# Tuning a nanobody against Si:ch73-211l13.2

The starting design is a 123-residue nanobody that sits against a mostly helical surface of Si:ch73-211l13.2, a protein from Nothobranchius.

The target sequence, possibly a single domain: MEGTSASTTLDRKNISNTAPRKAGKARCKWTDDEVKAVERHLLHFITSCKVPDKKECDSCIQAELAALKGRDWVAVKYYIHNRILTLKRKMNK

The starting nanobody: QVQLVETGGGLVQAGGSLRLSCVASGGSSYILYEGWFRQAPGKERDFVAGIMIVVGMKYYQDSVKGRFTISRDNAKNTVYLQMNSLKPEDTAVYYCKAIFGSLSNRGQFMTVWGRGTLVTVSS

Backbone model:
């Protein structure tokens, strides 16, 4: 029931209350190097309010293996999704 | 560092038109989004119109659709609000807002507001 925003429905079982493990949870704080790596490739998704698909996320990770070694495509997708939500909130306030 | 300056406010009769301008200066960060808000006396500040700079997507409050048009001149770093068919209820201080991305800011968005320009629509 994710009808409160235009976001995709991705939160069926991706729950984490601790530091990230290999499962790629979206709640861990992203480092500066990770953020720069994602934005080099995926910033236009944020500015167009579009969530990238798996292929697009995987391409980013492959291009940035050193910076994103602890992230899978789900983590990257959640990161972009959360950035879109943050931008939308700032647009209205 | 980034500063926004609005101009173009004034007194106009109902049914008339005004064009507001917002010039951005002083920043090295790139602008992601610019918008107009307004605040009538005793009211909360309300969204009016906005533009996502790179993709050109435009957003409008329902009460202004068809009457107001937002646009941007990228060469002049200026956003415009063309206000047609003005009504007394459009009377407010109009504020320009910008949202910036900064690579050095860990992916954080920054917000800057202008000082506002008064629009008075007399009946």

Residues are numbered sequentially along each chain, not by an antibody scheme. Every structure and outcome here is computed, and none has been measured.

In the nanobody's CDR3, Phe109 lies against target Ile46, Arg83, Thr86, Leu87 and Lys90, while Lys97 hydrogen-bonds to the backbone of Lys90 and Lys93. The binder's Tyr33, Met52, Tyr59 and Ile99 gather around target Met91, and its framework residues Phe37 and Trp113 meet target Lys93. Each mutant is built on the current lead, the best design so far, and compared with it.

## p.Arg106Pro

What happens when proline replaces arginine in CDR3? Predicted affinity rises. Arg106 forms a salt bridge with target Asp32, whereas Pro106 rests on Val35 and Lys36, and the neighboring Gly107 gains a backbone hydrogen bond to target Glu39. An exposed salt bridge is often worth little, and proline may repay its loss by stiffening the loop. This mutant becomes the lead.

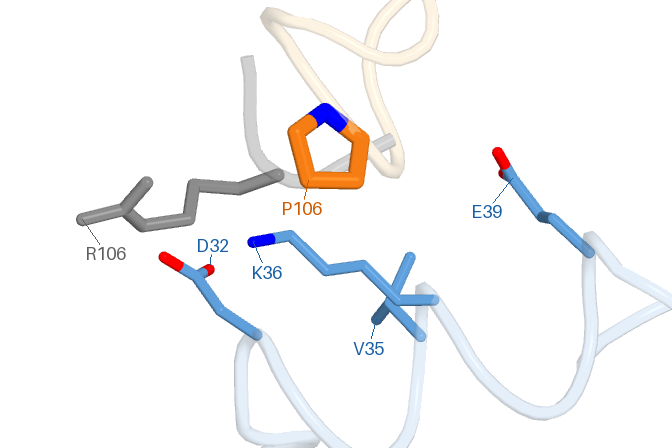
p.Arg106Pro near target Asp32, Val35, Lys36 and Glu39, with the old side chain gray, the new one orange and target residues blue. The close-ups each come from a single predicted structure, whose polar contacts are dashed; some don't hold up in repeat predictions, and the text doesn't count them.

## p.Lys97Asn/p.Phe109Ala

Can two CDR3 side chains shrink at once? The mutant ranks far lower and is dropped. With no reliable pose, its contacts are unknown. Asparagine may be too short for Lys97's bonds to the target backbone, and alanine cannot cover Phe109's patch, but the pair does not tell us which matters more.

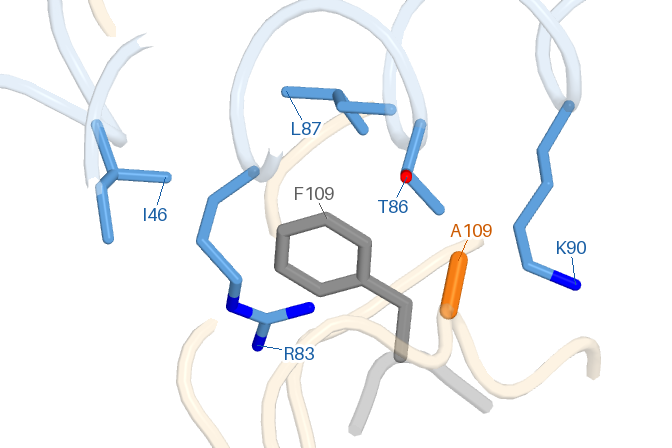
p.Phe109Ala laid onto the lead's pose, with target Ile46, Arg83, Thr86, Leu87 and Lys90.

## p.Met52Tyr

Does an aromatic ring suit this CDR2 position? Predicted affinity falls, so methionine stays. Tyr52 keeps Met52's contacts with target Leu87 and Met91 and adds Cys49. The contacts alone do not explain the loss, though a broad, rigid ring may fit less comfortably than a flexible chain.

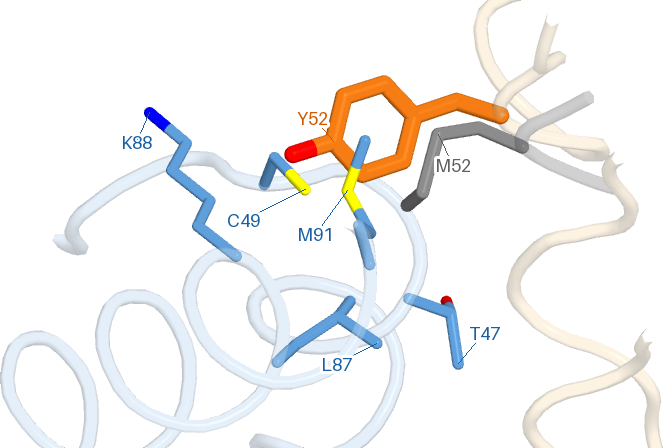
p.Met52Tyr among target Thr47, Cys49, Leu87, Lys88 and Met91.

## p.Gly107Asp

How does an acid fare in place of this CDR3 glycine? It is predicted to destabilize the complex greatly and is rejected. Gly107 hydrogen-bonds through its backbone to target Glu39 and Arg83, while the mutant cannot be placed with confidence. Aspartate plausibly crowds this close approach and brings negative charge near Glu39.

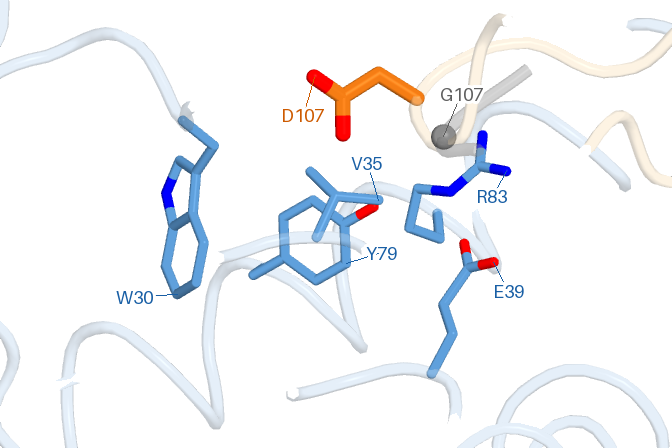
p.Gly107Asp laid onto the lead's pose, with target Trp30, Val35, Glu39, Tyr79 and Arg83.

## p.Gly101Leu

And if another CDR3 glycine becomes leucine? Predicted affinity increases, and the mutation is carried forward. Gly101 has no lasting contact, but Leu101 reaches target Leu43. Pro106 also picks up target Asp32, while Gly107 loses its bond to Glu39. Burying two leucines against each other probably outweighs that loss.

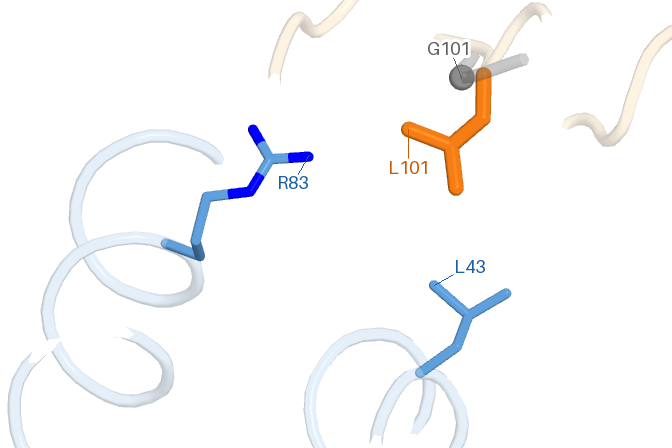
p.Gly101Leu beside target Leu43 and Arg83.

## p.Gly107Glu/p.Phe109Arg

Will CDR3 accept a pair of opposite charges? This mutant ranks far worse, leaving the lead unchanged. No dependable pose emerges to show what becomes of Gly107's bond to target Arg83 or of Phe109's contacts. Glutamate may crowd the loop, and arginine would bring positive charge near target Arg83 and Lys90; either could be responsible.

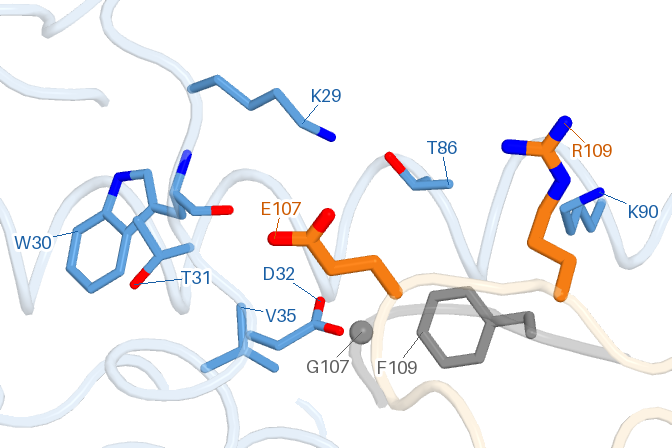
p.Gly107Glu/p.Phe109Arg laid onto the lead's pose, with target Lys29, Trp30, Thr31, Asp32, Val35, Thr86 and Lys90.

## p.Ile99Leu

Does moving a branch on this CDR3 side chain matter? Predicted affinity is essentially unchanged. Ile99 touches target Leu87, Lys90 and Met91, and Leu99 keeps Lys90 and Met91. Similar nonpolar bulk seems to suffice, and the lead retains isoleucine.

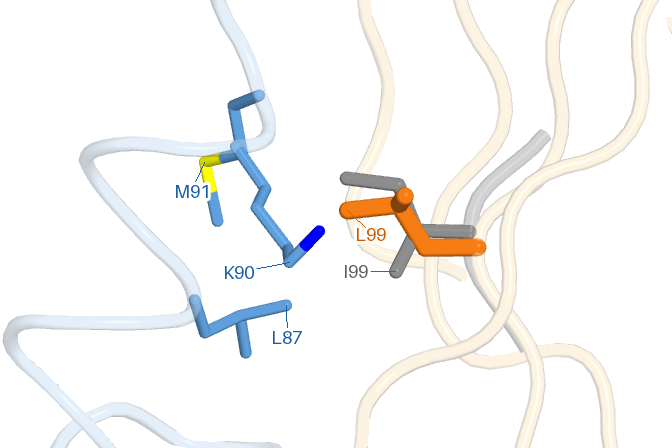
p.Ile99Leu against target Leu87, Lys90 and Met91.

## p.Tyr33Arg

Can arginine stand in for tyrosine in CDR1? Predicted affinity falls sharply, and Tyr33 stays. Tyrosine both leans on target Met91 and hydrogen-bonds to its backbone. Arg33 touches Leu87 and Met91 but bonds to the Leu87 backbone instead, and the binder's Met52 loses Met91. The likely cost is a charge inside a nonpolar cluster, on a helix already rich in positive residues.

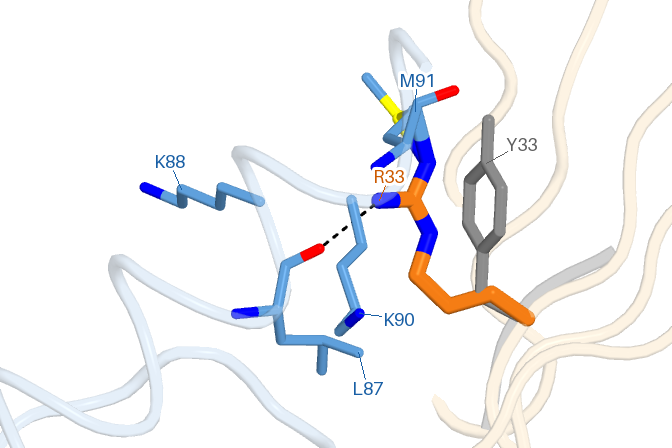
p.Tyr33Arg near target Leu87, Lys88, Lys90 and Met91.

## p.Gly107Tyr

What about a large, uncharged residue at position 107? The mutant ranks lower and is set aside. Tyr107 keeps the backbone bond to target Arg83 and adds contact with Val35, and Pro106 gains its own bond to Arg83. However, Pro106 leaves target Asp32, and the binder's Tyr30 leaves target Leu43. Making room for a side chain appears to shift the binder, even without a charge.

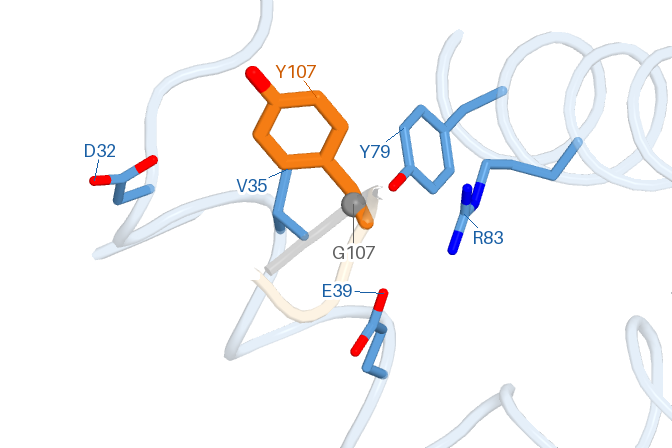
p.Gly107Tyr with target Asp32, Val35, Glu39, Tyr79 and Arg83.

## p.Tyr33Phe/p.Phe109Gly

What follows from removing a hydroxyl in CDR1 and a whole side chain in CDR3? Predicted affinity decreases steeply, and neither mutation is kept. The pose is too uncertain to read. Phe33 lacks the hydroxyl that could bond to the target's Met91 backbone, and Gly109 has nothing to lay over the patch around Leu87, but their shares cannot be separated.

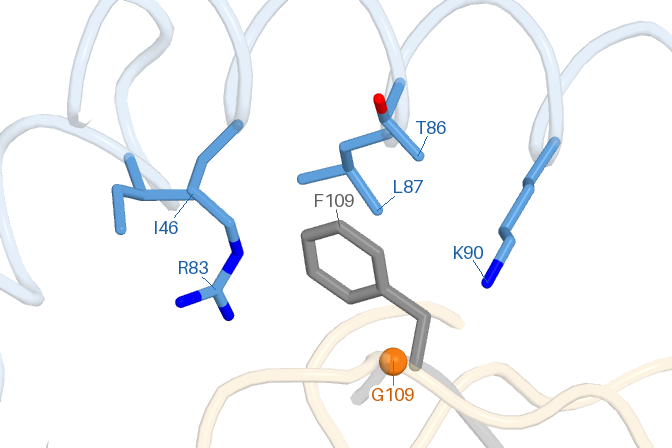
p.Phe109Gly with target Ile46, Arg83, Thr86, Leu87 and Lys90.

## p.Gly107Asp

Does aspartate behave differently now that the lead carries Leu101? It again ranks far worse and is discarded. This time there is a pose: Asp107 keeps glycine's backbone bond to target Arg83 and touches Val35, while Pro106 also bonds to Arg83. These added contacts do not explain the loss. Backbone strain could, with repulsion from target Glu39 perhaps making aspartate costlier than tyrosine.

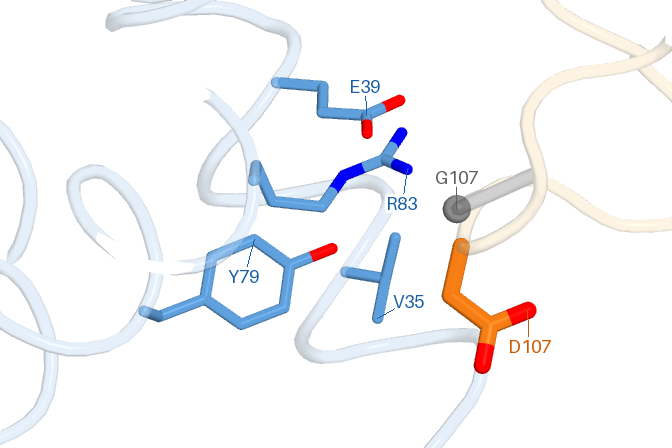
p.Gly107Asp beside target Val35, Glu39, Tyr79 and Arg83.

## p.Lys97Leu/p.Phe109Met

How do two nonpolar replacements in CDR3 compare? Together they are predicted to destabilize the complex, so the lead stands. Leu97 loses lysine's bonds to the target backbone and makes no steady contact, and framework Phe37 and Trp113 both lose target Lys93. Met109 keeps phenylalanine's partners except target Ile46. Lys97 may secure the target's tail, although either mutation could contribute.

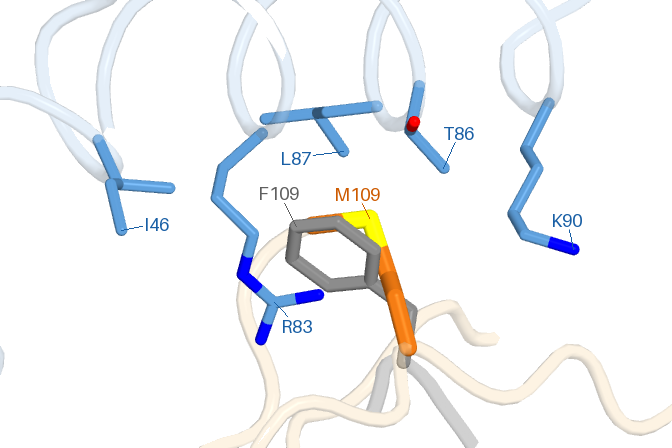
p.Phe109Met against target Ile46, Arg83, Thr86, Leu87 and Lys90.

## p.Met52Leu/p.Val54Ala

What do two aliphatic swaps in CDR2 bring? Predicted affinity rises, making this mutant the current lead. Leu52 keeps methionine's contact with target Met91 and trades Leu87 for Ser48 and Cys49. Ala54 touches target Thr47, as valine does. More compact side chains may let the loop settle against the helix end, but neither mutation can be credited alone.

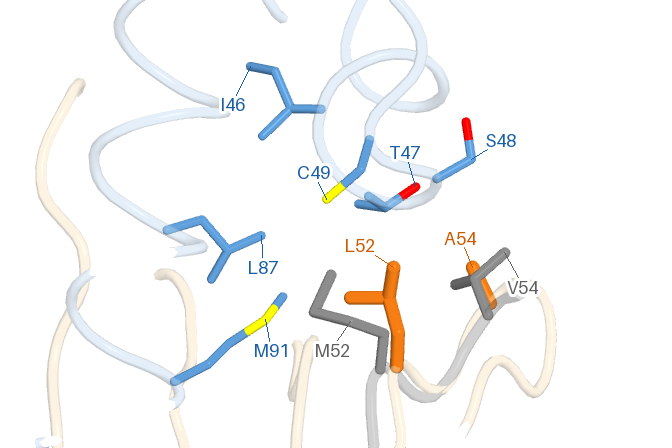
p.Met52Leu/p.Val54Ala with target Ile46, Thr47, Ser48, Cys49, Leu87 and Met91.

## p.Ile99Val

Can position 99 spare a carbon? The mutant ranks about the same, and isoleucine remains. Val99 holds target Leu87 and Lys90 but lets go of Met91. As with leucine, one contact disappears at little apparent cost, suggesting some freedom of shape here.

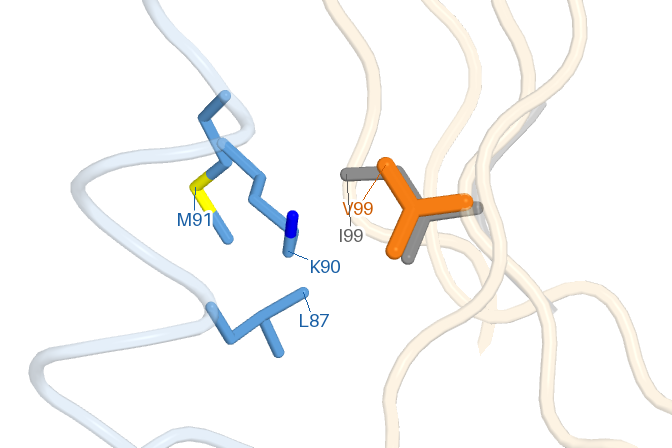
p.Ile99Val against target Leu87, Lys90 and Met91.

## p.Phe100Ala

What is the effect of trimming this CDR3 ring to a methyl group? Predicted affinity holds roughly level, and the mutation is not adopted. Neither Phe100 nor Ala100 steadily touches the target, which probably explains the indifference. Elsewhere, Pro106 gains target Val35 and the binder's Leu32 loses target Leu87.

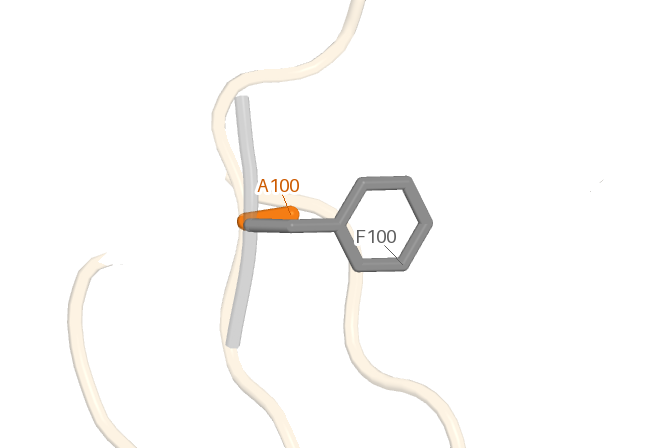
p.Phe100Ala, with no target residue close enough to be drawn.

## p.Phe109Ala

And the same trim at position 109, on its own? Predicted affinity decreases, so phenylalanine stays. Ala109 touches target Lys90 and gains a backbone hydrogen bond to it, but gives up Ile46, Arg83, Thr86 and Leu87. That bond evidently cannot replace the ring's coverage. The loss is milder than with p.Lys97Asn/p.Phe109Ala, hinting that Lys97 matters too, though the backgrounds differ.

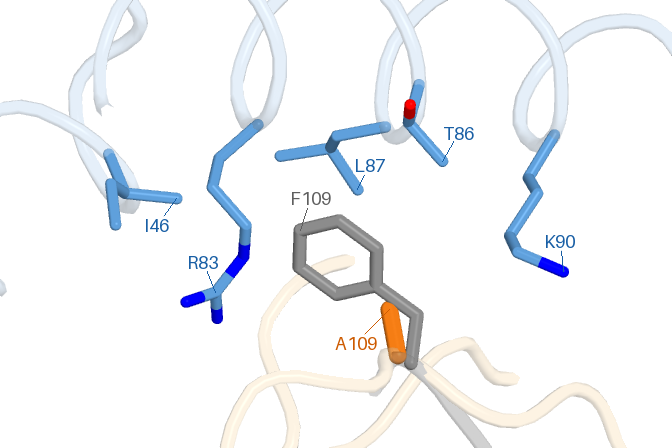
p.Phe109Ala with target Ile46, Arg83, Thr86, Leu87 and Lys90.

## The resulting design

The best design overall carries p.Met52Leu/p.Val54Ala/p.Gly101Leu/p.Arg106Pro. It ranks far higher than the start, and its interface is predicted with confidence.

Its sequence: QVQLVETGGGLVQAGGSLRLSCVASGGSSYILYEGWFRQAPGKERDFVAGILIAVGMKYYQDSVKGRFTISRDNAKNTVYLQMNSLKPEDTAVYYCKAIFLSLSNPGQFMTVWGRGTLVTVSS

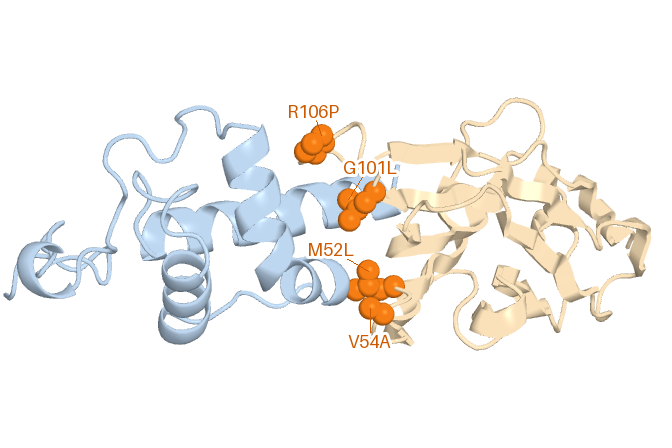
The whole final complex, with the target pale blue, the binder pale orange and side chains that differ from the start as orange spheres.

## What this target wants from a binder

The predictions favor nonpolar coverage of the target's helices, held by hydrogen bonds involving the backbone. On the binder, they favor phenylalanine at 109 over the patch around target Leu87, tyrosine at 33 against target Met91, and glycine at 107 beside target Arg83. Lysine at 97 appears useful for holding the target's tail, though it is never changed alone.

Around that core, the modelled gains come from proline at 106, leucine at 101 reaching target Leu43, and leucine at 52 paired with alanine at 54. Position 99 accepts isoleucine, leucine or valine, and position 100 can do without its ring.

The predictions argue against replacing Gly107, especially with an acid, and against arginine at 33, tyrosine at 52 or shrinking Phe109. Extra contacts alone are a poor guide, since several mutants gain them and still rank lower.